# Tuning a minibinder against a Leptospira OmpA-like protein

The target is an OmpA-like domain-containing protein from Leptospira, possibly just one domain of it.

Target sequence: MVESVVYFQAGESKLEHQQILKLKEWMSPFLNQNLDSVLLVGSADRSGNLAKNRKLVKERIQNIRQVLLSLGIDSQVLQSESLEPIFGRTAEERKLFRSVGIKLSISE

Starting binder: SKEELRALLEEFLREPEPSDELYSELARALIRIFGHERAIFAVNSMRSAGRSPDPERTPRQLVRFIEREIERQ

The two are predicted to dock like this:
Amino acid sequence: MVESVVYFQAGESKLEHQQILKLKEWMSPFLNQNLDSVLLVGSADRSGNLAKNRKLVKERIQNIRQVLLSLGIDSQVLQSESLEPIFGRTAEERKLFRSVGIKLSISE
Amino acid sequence: SKEELRALLEEFLREPEPSDELYSELARALIRIFGHERAIFAVNSMRSAGRSPDPERTPRQLVRFIEREIERQ
């Protein structure tokens, strides 16, 4: 299973330059392989306004999606899922939920 | 502990709509065993399980995978 996670600060959906570089570097060895799918799963912690948090999830996914498209990944293999914002009991859990998971499925 | 995580996974399978509290408990247990990155993949996969037509993404298949990973620890 090939997977990575991108984390975000509270209220943020933009990727920092170093996060973009690390994401591109991580993805690079898979660009010449037979990718069946690339699944993006976005999440946010529920603190604050729920409608704003739902929009934040979609923006996080879109920003990751744009980086992957810039690498030449076919939009037909990109899949995304926006999870409902979830309440984290600890600061550690809330950081965990401010994320987009990336899961690759590769054919042999 | 591994036993605590297994009990939470069984509760996840029994609940048709798992609560945020159950996912928070799962997250804490998974972090202790697998670390943050693998824990978030597992929790988010559980939260999306059964919403995909993919037979490998069912709640039972996901729990079976996690249980195998526990044994490798």
């Amino acid at each position: 299973m090939v997977e990575s996670v991108v984390y975000f600060q509270a209220g943020e959906s933009k990727l920092e330059h170093q996060q973009i570089l690390k994401l591109k570097e991580w993805m690079s060895p898979f660009l010449n392989q037979n990718l069946d799918s690339v699944l993006l799963v976005g999440s946010a912690d529920r603190s604050g306004n729920l409608a704003k948090n739902r929009k934040l999830v979609k923006e996080r996914i879109q920003n990751i999606r744009q980086v992957l498209l810039s690498l030449g990944i076919d939009s037909q293999v990109l899949q995304s899922e926006s999870l409902e914002p979830i309440f984290g009991r600890t600061a550690e859990e809330r950081k965990l939920f401010r994320s987009v998971g990336i899961k690759l499925s590769i054919s042999e | 502990s591994k036993e605590e995580l297994r009990a939470l996974l069984e509760e996840f399978l029994r609940e048709p709509e798992p609560s945020d509290e159950l996912y928070s408990e799962l997250a804490r247990a998974l972090i202790r065993i697998f670390g943050h990155e693998r824990a978030i993949f597992a929790v988010n996969s559980m939260r999306s399980a059964g919403r995909s037509p993919d037979p490998e993404r069912t709640p039972r298949q996901l729990v079976r995978f996690i249980e195998r990973e526990i044994e490798r620890q």

All structures and outcomes here are model predictions, and none has been tested experimentally.

## Candidate 1

I'm tempted to drop p.Ser24Asp/p.Ala27Glu. Would that mean missing a better binder than the starting design, our first reference?

Prediction: No, drop it; binding declines.

Both replacements lie in binder helix 2, where Ser24 hydrogen-bonds to target Glu93 and Ala27 grazes target Phe97. The variant cannot be placed reliably, perhaps because its new acids face an acid and a nonpolar ring.

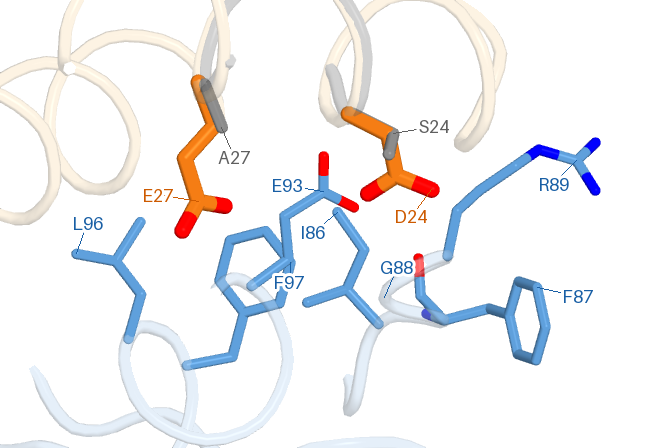
p.Ser24Asp/p.Ala27Glu laid onto the reference pose near target Glu93 and Phe97, with old side chains gray, new ones orange and target residues blue. In every panel, a dashed line is a polar contact in that particular model; the text follows the consensus of the predictions, so the two can differ.

## Candidate 2

Is p.Asp20Ser/p.Phe41Tyr/p.Ser48Ile a stronger or weaker binder than the reference?

Prediction: Weaker.

Binder Asp20 forms a salt bridge with target Arg46. In binder helix 3, Phe41 lies against target strand residues Glu3, Gly101 and Lys103, while Ser48 skims target Glu81 and Leu83. No dependable complex emerges; removing the acid or adding a hydroxyl at 41 could be responsible.

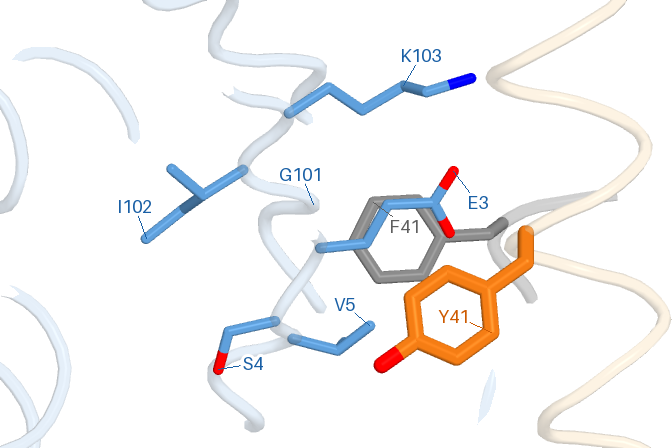
p.Phe41Tyr with target Glu3, Val5, Gly101 and Lys103.

## Candidate 3

Weaker or stronger: the binder with p.Glu25Asp/p.Ile40Val?

Prediction: Much stronger.

In helix 2, Glu25 has no lasting partner, but the shorter Asp25 forms a salt bridge with target loop residue Arg89. In helix 3, Val40 keeps Ile40's contacts with target Val5 and Leu96 and trades target Phe97 for Tyr7, which binder His36 now also reaches. Trimming may let the helices seat better, though neither replacement is tested alone. Both enter the reference.

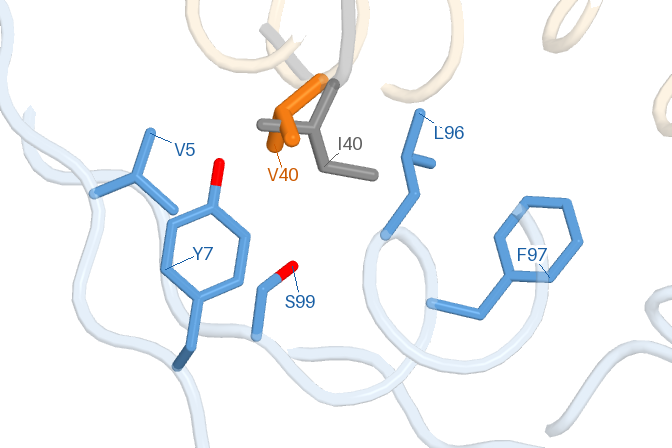
p.Ile40Val with target Val5, Tyr7, Leu96 and Phe97.

## Candidate 4

Does p.Ser24Lys/p.Ile31Arg/p.Phe41Lys make this a weaker binder?

Prediction: Yes, far weaker.

Binder Ser24 sits against target Arg89, Ile31 (helix 2) against target Glu92 and Leu96, and Phe41 across the target strands. With long cations at these sites, the model finds no trustworthy pose. Burying charge is a plausible cause.

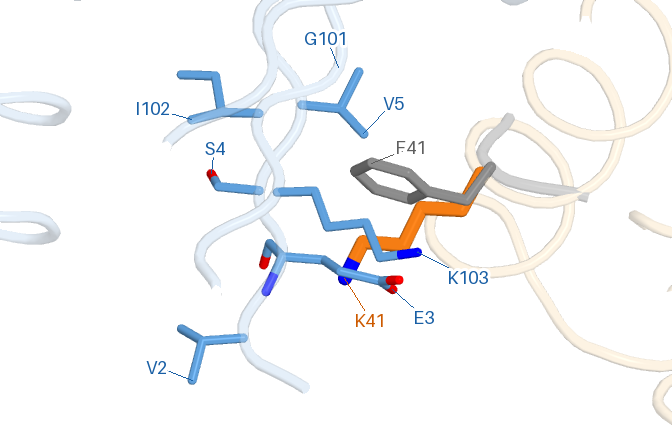
p.Phe41Lys laid onto the reference pose near target Glu3, Val5 and Lys103.

## Candidate 5

Is complex formation favoured or disfavoured by p.Glu37Ile/p.Phe41Gln?

Prediction: Strongly disfavoured.

Binder Glu37, in helix 3, touches target Val5, and Phe41 covers target Val5, Gly101 and their neighbours. The variant's position is uncertain. Isoleucine looks compatible with a valine, so suspicion falls on polar Gln41, without proof.

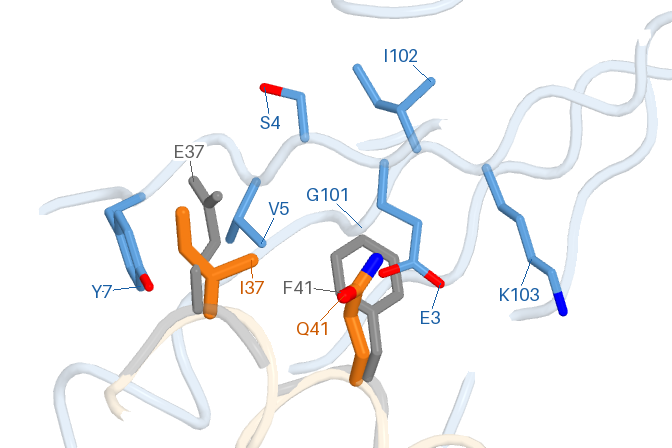
p.Glu37Ile/p.Phe41Gln laid onto the reference pose near target Val5, Tyr7 and Gly101.

## Candidate 6

Imagine a binder differing from the reference only by p.His36Pro/p.Asn44Met. How would its affinity compare?

Prediction: Much lower.

In helix 3, His36 hydrogen-bonds to target Tyr7 and the backbone of target Glu92; Pro36 retains only contact with target Leu96. Met44 adds target Ser99 to Asn44's partners, target Val41 and Leu83. Binder Asp20 and Tyr23 also release target Ile86. Proline, which cannot donate hydrogen bonds and can distort helices, is the likelier liability.

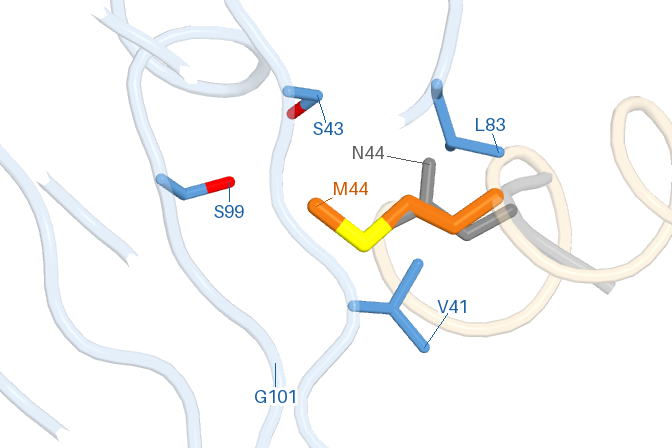
p.Asn44Met with target Val41, Leu83 and Ser99.

## Candidate 7

I'm tempted to drop p.Glu21Asp/p.Ala42Arg. Would I miss a better binder?

Prediction: No, drop it; binding declines.

In helix 2, Asp21 keeps Glu21's salt bridge to target Arg89 but loses its packing. In helix 3, Arg42 pairs with target Glu3, where Ala42 had no regular partner. Binder Asp20 loses target Arg46, and binder His36 loses target Tyr7. A new salt bridge does not guarantee a predicted gain.

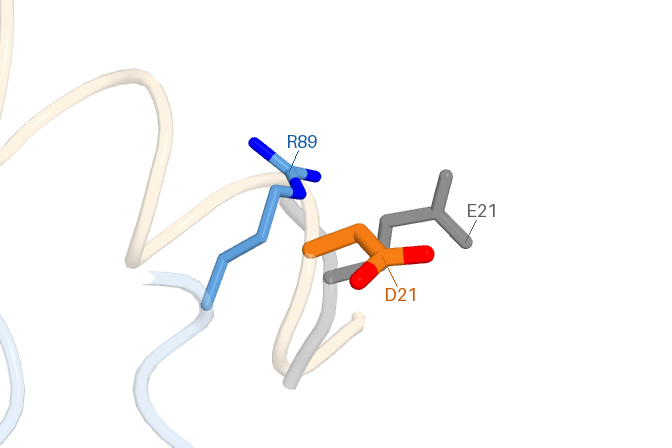
p.Glu21Asp with target Arg89.

## Candidate 8

Is p.Glu21Asp/p.Glu37Asp a stronger or weaker binder than the reference?

Prediction: Stronger.

Binder Asp21 again pairs with target Arg89, and the same links to target Arg46 and Tyr7 disappear. This time binder Asp37, still touching target Val5, takes over hydrogen bonding to that tyrosine. Since candidate 7 shares Asp21, the difference lies in having Asp37, lacking Arg42, or both. Asp21 and Asp37 join the reference.

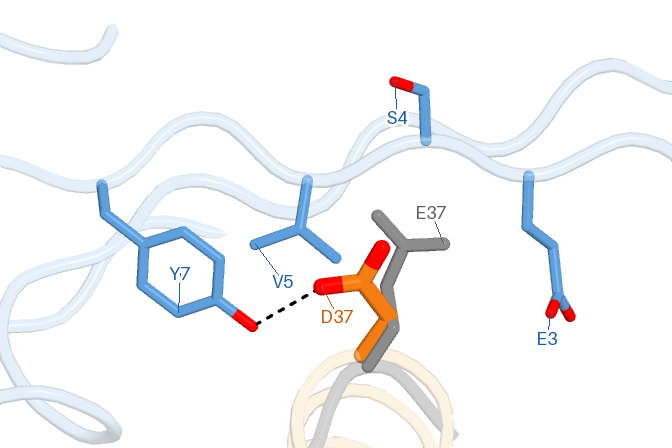
p.Glu37Asp with target Val5 and Tyr7.

## Candidate 9

Weaker or stronger: the binder with p.Ile31Pro/p.Phe41Tyr?

Prediction: Much weaker.

The binder adopts a different pose. Pro31 keeps target Leu96 but loses target Glu92, and Tyr41 abandons the strand surface Phe41 covered without finding a stable alternative. Proline may disturb helix 2, and the hydroxyl may be hard to bury.

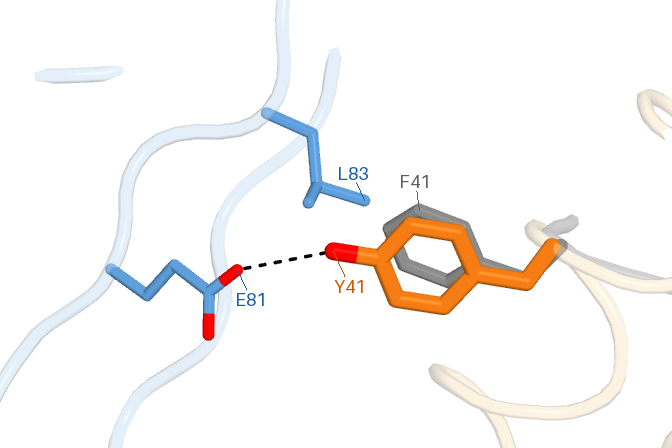
p.Phe41Tyr near target Glu81 and Leu83, with the old binder laid onto the new pose.

## Candidate 10

Does p.Tyr23Ile/p.Ala27Met/p.Arg47Met weaken the binder?

Prediction: Yes, greatly.

In helix 3, Arg47 hydrogen-bonds to target Ser43 and the backbone of target Glu84 while lying along target Leu83 and Ile86. Met47 keeps only the leucine contact. In helix 2, Ile23 merely brushes target Ile86, Tyr23's partner, and Met27 reaches the same target residues as Ala27, Leu96 and Phe97. The grip on the target loop appears to loosen.

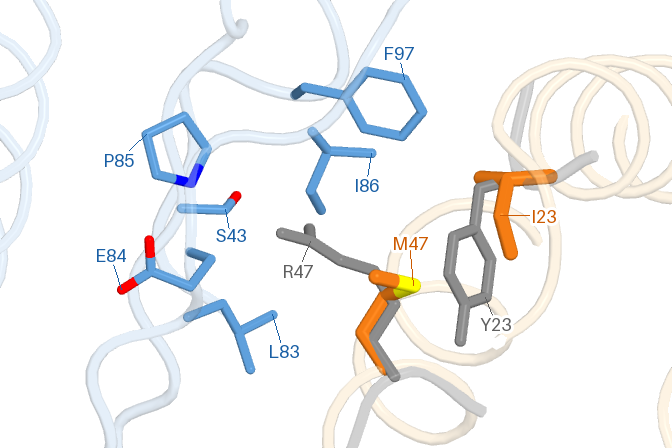
p.Tyr23Ile/p.Arg47Met with target Ser43, Leu83, Glu84 and Ile86.

## Candidate 11

Is complex formation favoured or disfavoured by p.Asp21Phe/p.Arg28Leu/p.Arg47Tyr?

Prediction: Strongly disfavoured.

In helix 2, Phe21 and Leu28 still touch target Arg89 and Glu93, respectively, but the salt bridges are gone. Binder Tyr47 retains target Ile86 without arginine's hydrogen bonds. Nonpolar contact seems a poor substitute for these polar pairings.

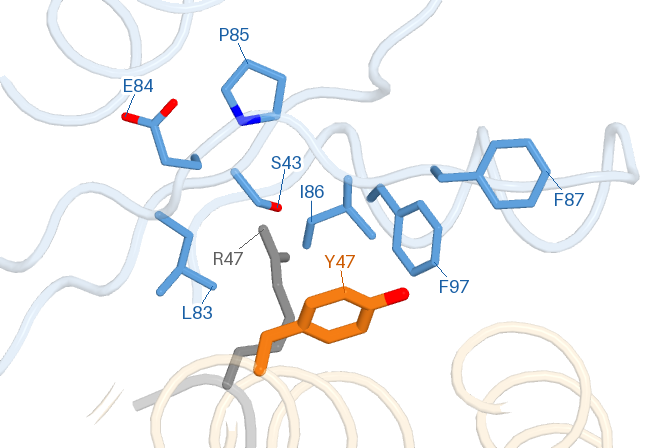
p.Arg47Tyr with target Ser43, Glu84 and Ile86.

## Candidate 12

Imagine the reference with only p.Ser24Asp/p.Arg47Phe added. How would its affinity compare?

Prediction: Much lower.

Binder Ser24 hydrogen-bonds to the backbone of target Phe87 and Arg89, and Arg47 holds the same loop. No reliable arrangement is found for the variant. Aspartate may be repelled by target Glu93, and phenylalanine cannot supply arginine's hydrogen bonds.

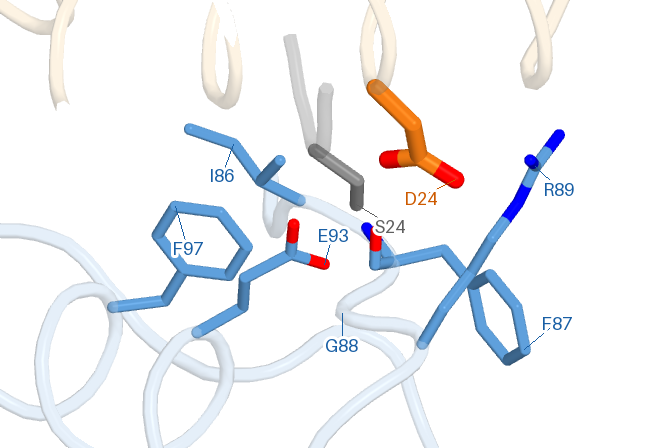
p.Ser24Asp with target Phe87, Arg89 and Glu93.

## Candidate 13

I'm tempted to drop p.Tyr23Phe/p.Asp25Phe/p.Arg51Gln. Would I miss a better binder?

Prediction: No, drop it; binding declines sharply.

Binder Phe23 keeps target Ile86 and adds target Phe97, but Phe25 forfeits the salt bridge to target Arg89. Binder loop position 51 is marginal as either residue. Binder Asp20 also lets go of target Ile86 and Phe87, so losses along the target loop probably outweigh the aromatic gain.

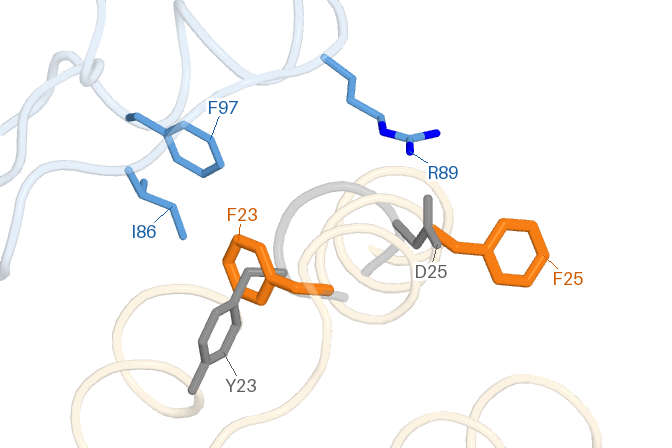
p.Tyr23Phe/p.Asp25Phe with target Ile86, Arg89 and Phe97.

## Candidate 14

Is p.Ser24Ala/p.Phe41Leu/p.Asn44Met a stronger or weaker binder than the reference?

Prediction: Stronger.

Binder Ala24 gives up serine's hydrogen bonds and nestles against target Glu93 and Phe97. Leu41 still covers target Glu3, Val5 and Gly101, while Met44 extends from target Val41 and Leu83 to Ser99, Val100 and Gly101. Binder Ser45 gains a hydrogen bond to target Lys103.

Flexible nonpolar chains may fit these strands well, but Met44 also appeared in candidate 6, so credit stays with the combination. All three are carried forward.

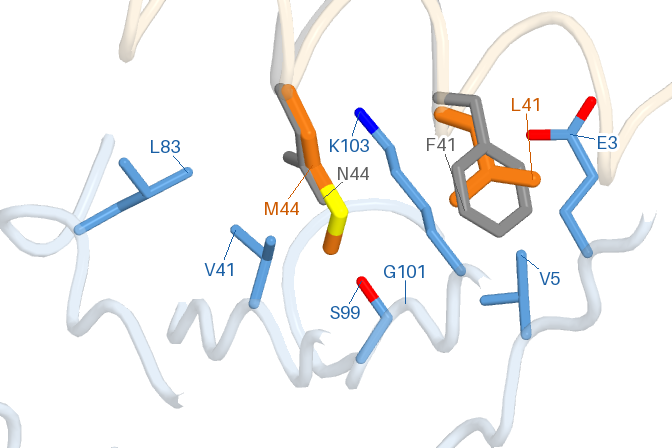
p.Phe41Leu/p.Asn44Met with target Val5, Val41, Leu83 and Gly101.

## Candidate 15

Weaker or stronger: the binder with p.Asp25Glu/p.Leu41Glu?

Prediction: Much weaker.

Binder Asp25 pairs with target Arg89, and Leu41 lies between target Glu3, Val5 and Lys103. The variant has no well-defined pose. The starting design tolerated Glu25, making a buried acid at 41 the likelier problem.

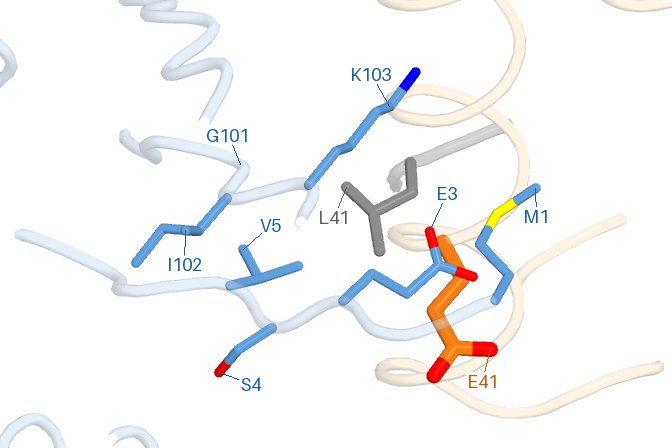
p.Leu41Glu laid onto the reference pose near target Glu3, Val5 and Lys103.

## Candidate 16

Does p.Ala24Arg/p.Ile31Val/p.Arg47Lys make this a weaker binder?

Prediction: Yes, far weaker.

Binder Arg24 touches more of the target than alanine did, but brings positive charge beside target Arg89, whose salt bridge with binder Asp25 disappears. Val31 keeps target Leu96. Lys47 keeps target Leu83 and Ile86 but lacks arginine's hydrogen bonds, suggesting that charge alone is insufficient there.

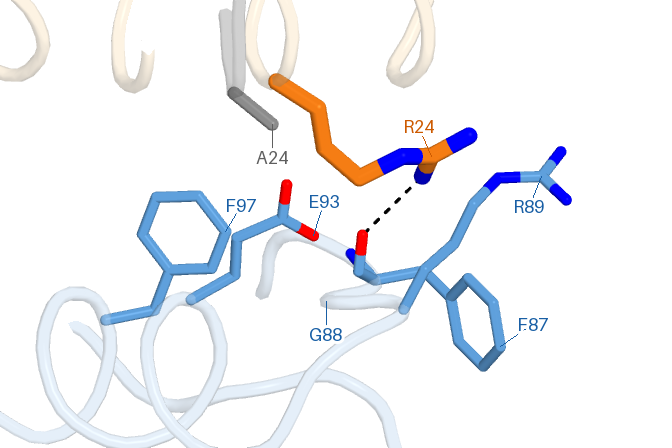
p.Ala24Arg with target Phe87, Arg89, Glu93 and Phe97.

## Candidate 17

Is complex formation favoured or disfavoured by p.Asp20Val/p.Asp21Gln/p.Arg47Val?

Prediction: Strongly disfavoured.

Binder Asp20 hydrogen-bonds to the backbone of target Phe87, Asp21 pairs with target Arg89, and Arg47 bonds to target Ser43 and Glu84. The model cannot settle on a complex, plausibly because these anchors change together.

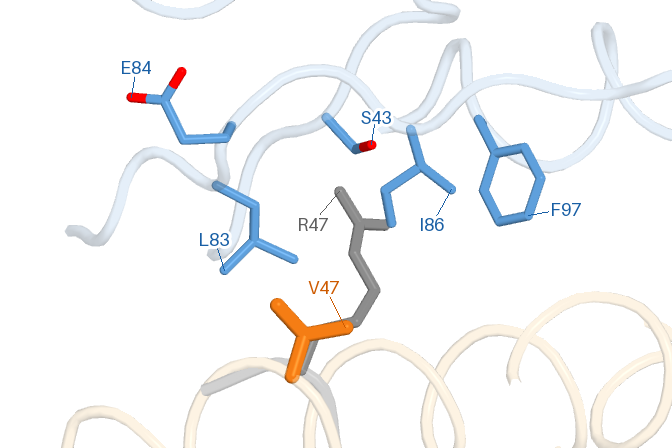
p.Arg47Val with target Ser43, Leu83, Glu84 and Ile86.

## What this target wants

The best design is candidate 14, which also carries the replacements from candidates 3 and 8. It has a confidently modelled interface and is predicted to bind far better than the start.

Final binder: SKEELRALLEEFLREPEPSDDLYADLARALIRIFGHDRAVLAVMSMRSAGRSPDPERTPRQLVRFIEREIERQ

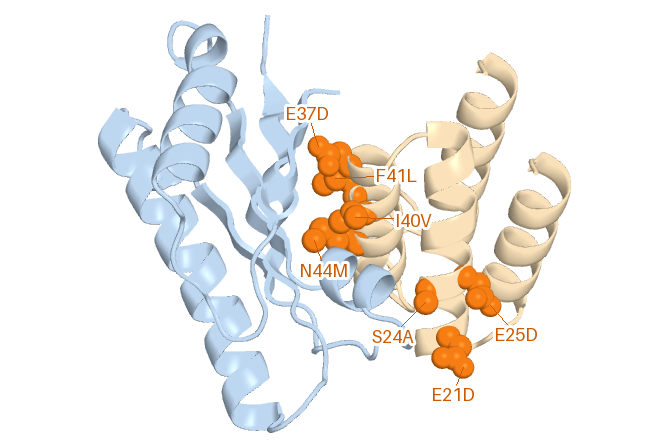
The final complex, with the target pale blue, the binder pale orange and side chains that differ from the start as orange spheres.

Along binder helix 3, the predictions favour nonpolar side chains against the target strands: Val40 by target Val5, Tyr7 and Leu96, Leu41 over target Gly101, and Met44 by target Val41 and Leu83. Polar binder residues flank them, with Asp37 bonding to target Tyr7, Ser45 to target Lys103, and Arg47 to target Ser43 and the Glu84 backbone.

Along helix 2, they favour short acids: Asp20 at the backbone of target Phe87, and Asp21 and Asp25 around target Arg89. Binder Arg28 pairs with target Glu93, while Tyr23, a small Ala24 and Ile31 cover target Ile86, Phe97 and Leu96, respectively.

Every candidate that replaces binder Arg47, charges position 24, puts a polar or charged group at 41, or introduces proline at 31 or 36 is predicted to bind worse. These changes always come with others, so they are patterns to avoid, with individual effects unproven.